# A minibinder against a universal stress protein

Let's begin with the surface our binder covers: an exposed strand, the hydrophobic side chains around it, and neighbouring helices that carry charged residues. It belongs to a universal stress protein from Pseudomonadota. Every structure and binding outcome here is a computed prediction, with no measurement behind it.

Here is the target: MYHRILVPIDGSKTAALGLQEAIRLAAEQKSGLHLLHVIDDFPMLVEMANVVAYNNVIHSLREYGEKLLSDARALAAKSGIQAEVALREVTGGRVATIVLAEAKAAGCDLIVMGTHGRRGVSRLTLGSDAELVVRASPVPVLLVRHPGEEPA

And here is our 65-residue starting binder: MKVRIVIEPRDYTKEELKELFRKKGVDADVYENAGGLAAEFEANGTSVILVLAPGKYYVFDAEVN

A model of the two together, with the target as the first chain:
């Protein structure tokens, strides 16, 4: 039985599938949910020329992240699950590092995330952050594949 | 049909893990990935991949074909 499930949220259809499965598991096993959104501001730092423009962008990213987490918490609540939420930022690092650190700090014993990996082979092809999470996670990782999705 | 899959905190061979799923009526594709064992199977109307972590329990309740 899982006590607390970490679910990364990024607004994608893929993350939404991970959230749906995590809610289903939490309802069945009476687990807690820990919903995480990570703002990656490294590309913004490379492109920003002044502090005012940077501050406006980071403020908007925080508002967006808070809305994502609020919507995800509301979805869990429709299934009777009171989820905890966390908004984190990474500068000059990997989103995967924050995901792994949050799972440890929050005492999560499962990570659930979506993936768009290829179907039909015995091997899993992941995006770079998902691969890093899977490779380094001290807890089991459940990946939920988007049906019918293939790379272009 | 609904199944409960329980994975104990021990080392499995690929054959042992595949047999665990087979005993529950689940045809899992078990392979090495990212330095550990992974099991891919259909559950809850989608394809899921469970990546094991050493020394951890996993309990998965699912509807399978």

The binder's fourth strand pairs with the target's strand, joining the backbones of binder S47, I49 and V51 to target R145, L143 and V141. Its fifth strand lies against target Y2, L25 and L110. Each round makes substitutions in the working design, the best so far, and is compared with it.

## D61I

A note on D61I: predicted binding goes down. On the binder's fifth strand, D61 rests against target E28, so removing its negative charge might seem helpful. Yet the isoleucine variant cannot be placed reliably, leaving no contacts to explain the loss. We keep aspartate.

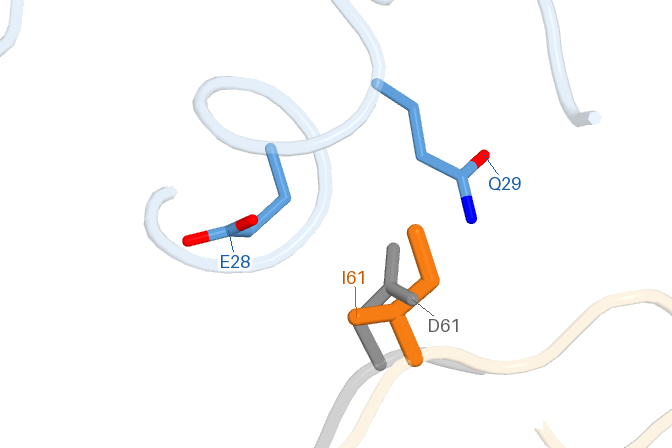
D61I beside target E28 and Q29, with the old side chain gray, the new one orange and target residues blue. Throughout, dashed lines are the polar contacts of just the one model drawn; the text follows the consensus of the predictions, so the two can differ.

## T46L

T46L in the binder strengthens predicted binding. On the fourth strand, threonine hydrogen-bonds to the backbone of target R145. Leucine gives that up to rest against target V144, while binder S47 gains a hydrogen bond to R145. Hydrophobic contact seems a good trade here, and L46 enters the working design.

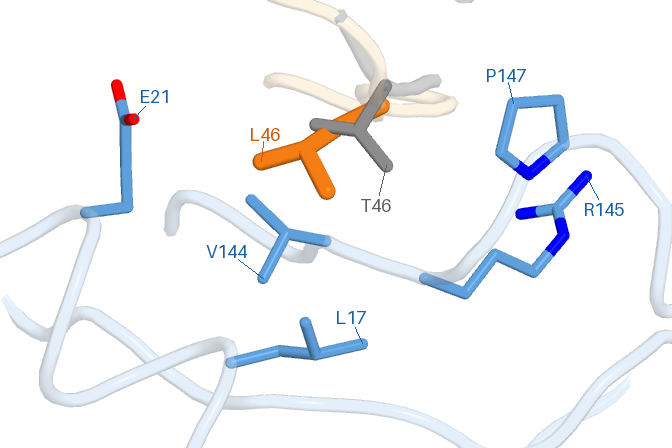
T46L among target L17, E21, V144 and R145.

## D61K

The D61K variant is one to drop, with weaker predicted binding. In the working design, D61 makes a backbone hydrogen bond to target R24. Lysine loses it, forms no salt bridge with target E28, and only grazes target L25 and Q29. Binder S47 also loses its new hydrogen bond.

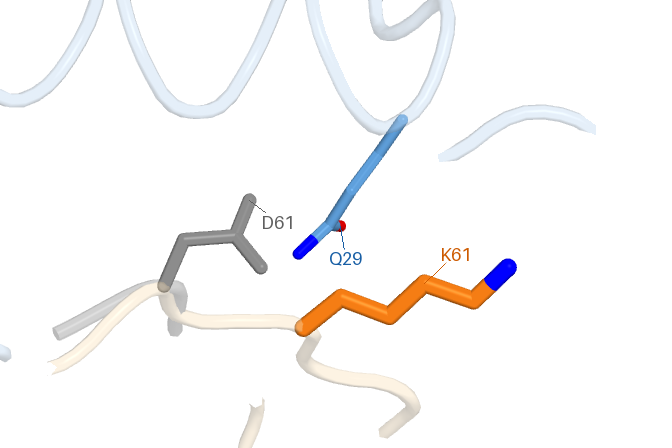
D61K near target Q29, with the old binder laid onto the new pose.

## I49V

I49V probably leaves the binder holding about as tightly, by prediction. Both side chains touch target L124 and L143 from the fourth strand, and the backbone pairing survives, although binder Y31 loses contact with L124. The smaller branched residue seems tolerated, but I49 stays.

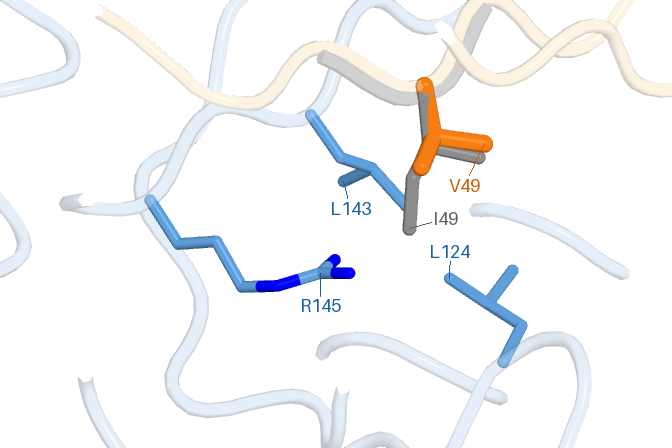
I49V beside target L124, L143 and R145.

## D61E

D61E is worth a look, because it impairs predicted binding. Glutamate keeps the charge near target E28 and the backbone bond to target R24. Elsewhere, binder Y58 leaves target Y2 and L110, and binder S47 loses a hydrogen bond to target R145. Perhaps the extra length shifts the fit.

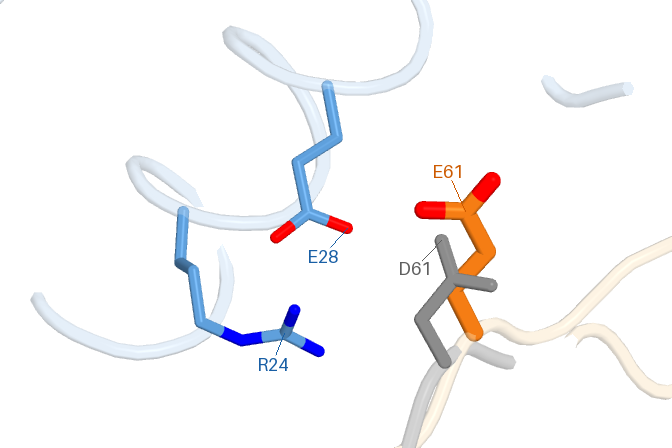
D61E beside target R24 and E28.

## G35D

A note on G35D: predicted binding goes down sharply. This loop glycine just brushes target V134 and R135, and with aspartate no convincing complex emerges. The loop may lack room for a charged side chain, or need a backbone shape that glycine adopts easily.

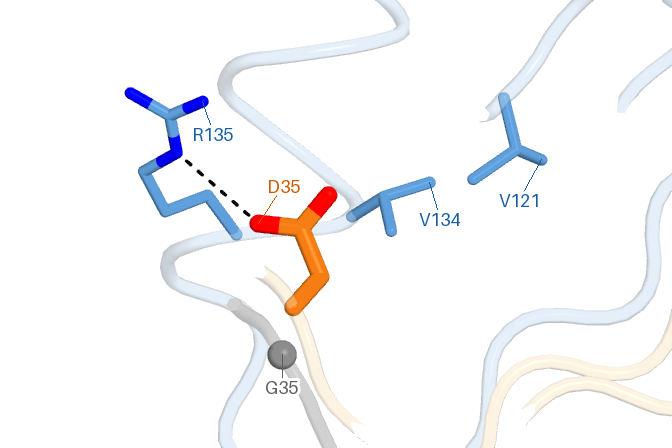
G35D near target V121, V134 and R135.

## G45W, S47Y and Y57M

Together, G45W, S47Y and Y57M greatly weaken predicted binding. Beforehand, binder G45 skims target P147 from a loop, S47 pairs with target R145, and loop residue Y57 makes a backbone bond to target Y2. The variant's placement is uncertain. Crowding is plausible, but we cannot blame any one substitution.

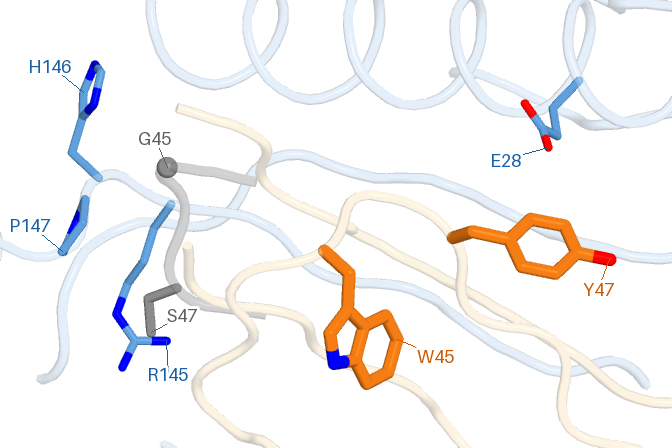
S47Y and G45W near target R145, H146 and P147, with the variant laid onto the earlier pose.

## V51L

The V51L variant is a drop, predicted to bind far worse. Valine sits against target V134 while its backbone pairs with target V141. Leucine yields no dependable arrangement, which suggests that this end of the fourth strand needs a compact side chain.

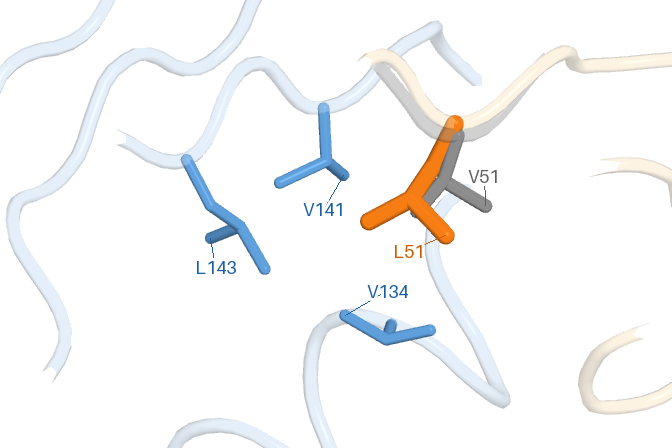
V51L among target V134, V141 and L143.

## D61R

D61R is expected to leave the binder holding less tightly. Arginine could in principle pair with target E28, but the modelled complex is too uncertain to show that, or whether the bond to target R24 survives. As with lysine, reversing the charge does not pay.

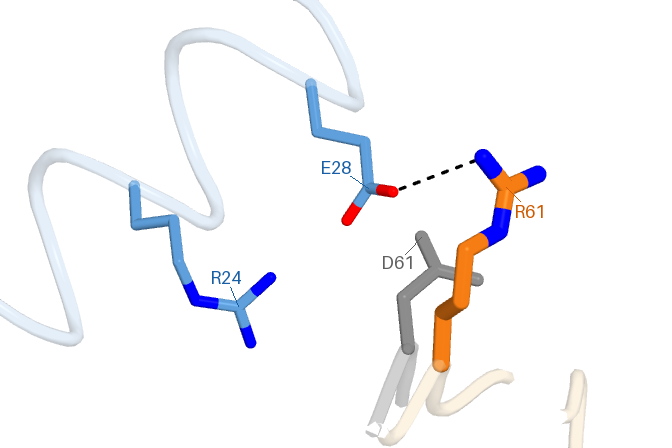
D61R beside target R24 and E28.

## L46I

L46I deserves a look, because it impairs modelled binding. Isoleucine retains target V144 and adds target L17, but binder Y31 leaves target L124 and binder S47 loses a hydrogen bond to target R145. Branching nearer the backbone may disturb how the strand sits.

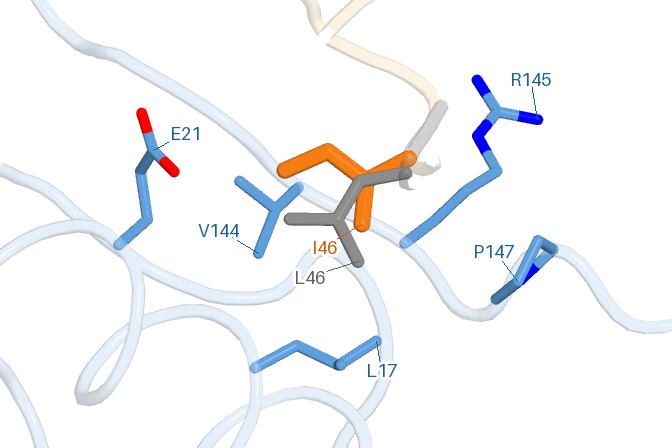
L46I among target L17, E21, V144 and R145.

## R4M, I49W and D61N

A note on R4M, I49W and D61N: predicted binding falls steeply. Beforehand, binder R4 on the first strand grazes target E28, I49 rests on target L124 and L143, and D61 bonds to target R24. No trustworthy placement remains. Tryptophan may be too bulky, though this round cannot separate the substitutions.

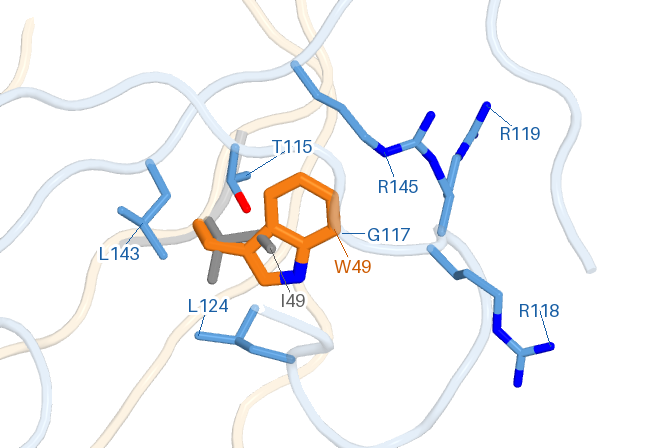
I49W amid target R119, L124, L143 and R145.

## L46M

L46M in the binder weakens predicted binding. Methionine keeps target V144 and reaches target L17 and E21, but binder F60 loses E21 and binder S47 loses a hydrogen bond to target R145. The longer reach apparently does not mean a better fit, so leucine stays.

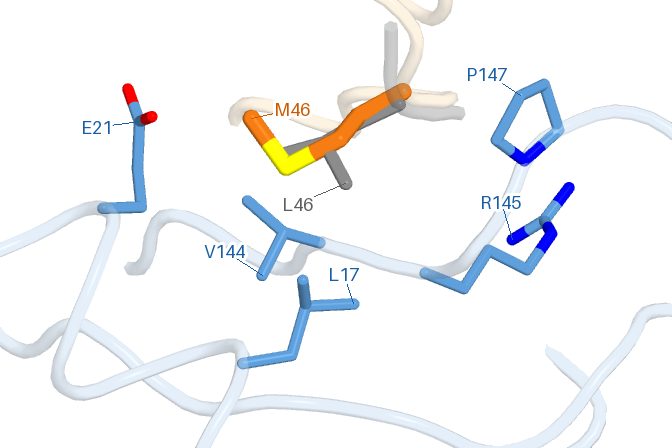
L46M among target L17, E21, V144 and R145.

## Y58M

The Y58M variant is a keeper, predicted to bind far better. On the fifth strand, tyrosine lies against target Y2 and L110, whereas methionine settles on target P140. Binder V51 gains packing against target V141, although binder V48 leaves target L142 and binder S47 loses a hydrogen bond to target R145. A flexible hydrophobic chain may let the strands seat better. We carry M58 forward.

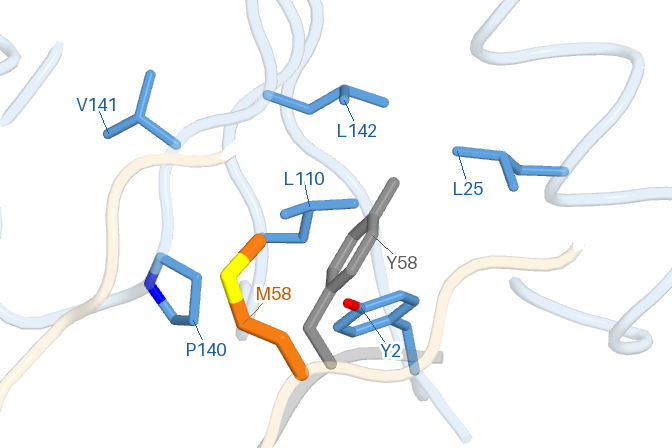
Y58M among target Y2, L110, P140 and V141.

## N33F

N33F probably loosens the binder's grip, according to the prediction. Asparagine on the second strand touches target L124, and phenylalanine adds target L126 and V134. Binder D29 and E40 even gain salt bridges with target R119. These contacts do not explain the decline, and we leave the substitution behind.

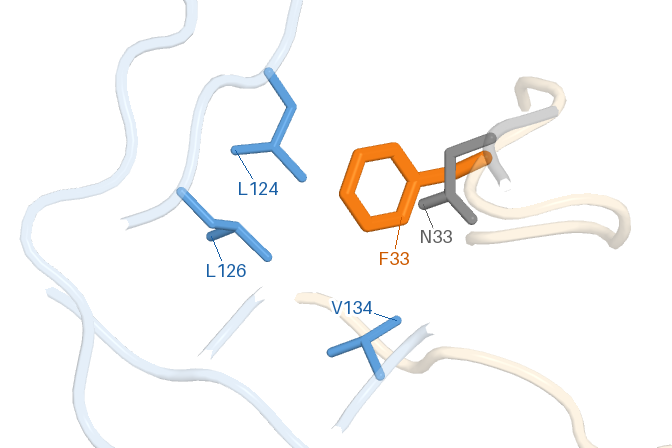
N33F beside target L124, L126 and V134.

## N33L, G36R and F60Y

The combination of N33L, G36R and F60Y is worth a look, because it greatly improves predicted binding. Binder L33 keeps target L124 and adds L126. On the third strand, where glycine has no steady contact, R36 lies against target V134 and hydrogen-bonds to the backbones of target R135 and S137. On the fifth, Y60 preserves the ring's contacts with target L25 and L142, adding packing against target E21 and hydrogen bonds to E21 and R24.

Other contacts shift too: target V134, for instance, exchanges binder V51 for binder A34. We cannot credit any single substitution, and all three join the working design.

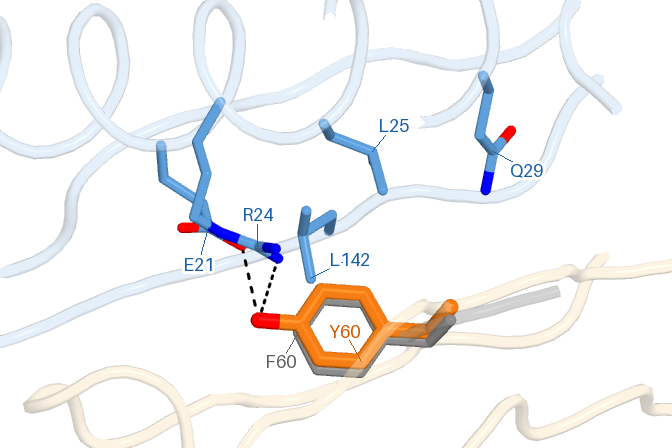
F60Y among target E21, R24, L25 and L142.

## S47R

A note on S47R: predicted binding stays about where it is. Arginine keeps serine's backbone pairing and packing with target R145, while bringing like charges together, and binder L46 loses a contact with target L17. The backbone may matter most at this position. We retain serine.

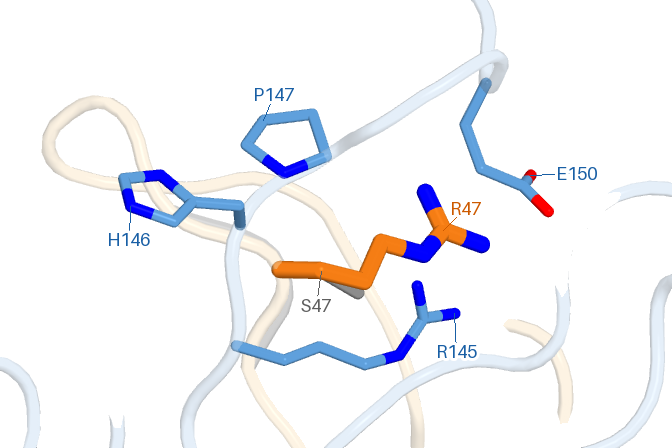
S47R near target R145, H146, P147 and E150.

## R4L

R4L in the binder greatly weakens predicted binding. Arginine now rests against target M1, and the leucine variant finds no reliable position on the target. Length or positive charge may matter, but that contact alone hardly explains so large a loss.

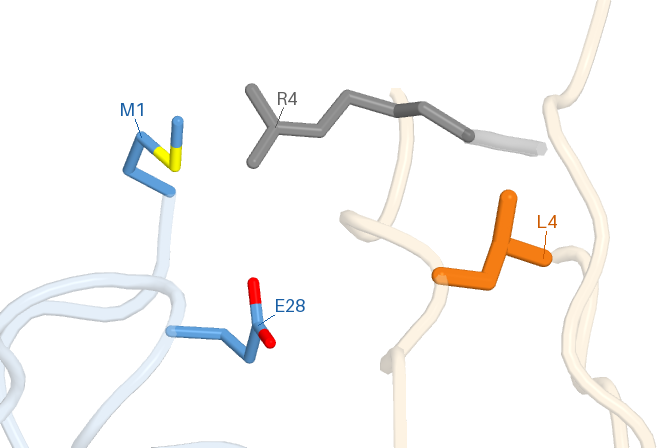
R4L near target M1 and E28, with the variant laid onto the earlier pose.

## R4D, L46P and D61I

The variant with R4D, L46P and D61I is one to drop, predicted to bind far worse. Beforehand, binder R4 touches target M1, L46 nestles against target L17, E21 and V144, and D61 bonds to target R24 and Q29. The new contacts cannot be assigned with confidence. Proline often disrupts strands, but positions 4 and 61 are sensitive too, so the cause stays open.

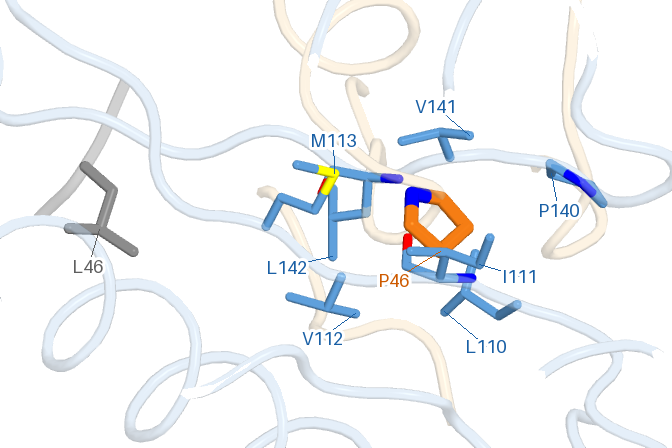
L46P with target L110, P140, V141 and L142, the variant laid onto the earlier pose.

## What this target wants

The best design carries T46L, Y58M, N33L, G36R and F60Y, and is predicted to bind far better than the start, with a confidently modelled interface.

Here is its sequence: MKVRIVIEPRDYTKEELKELFRKKGVDADVYELAGRLAAEFEANGLSVILVLAPGKYMVYDAEVN

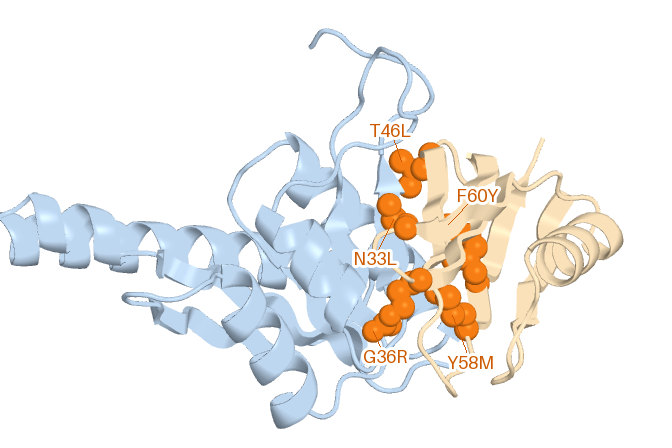
The final complex, with the target pale blue, the binder pale orange and side chains that differ from the start as orange spheres.

The predictions favor a binder whose positions 47, 49 and 51 pair through the backbone with target R145, L143 and V141. Along that strand, they prefer leucine at 46, isoleucine or valine at 49, and valine at 51, while 47 accepts serine or arginine. Beside it, they favor flexible methionine at 58, against target P140. As a group, they also favor leucine at 33 against target L124 and L126, arginine at 36 reaching the target backbone, and tyrosine at 60 bonding to target E21 and R24.

They also favor keeping the binder's R4, G35 and D61, the last despite its like-charged neighbour, target E28. They argue against leucine at 51, phenylalanine at 33, and isoleucine or methionine at 46. Large aromatics or proline in the pairing strand look risky too, although we see those only in combination with other substitutions.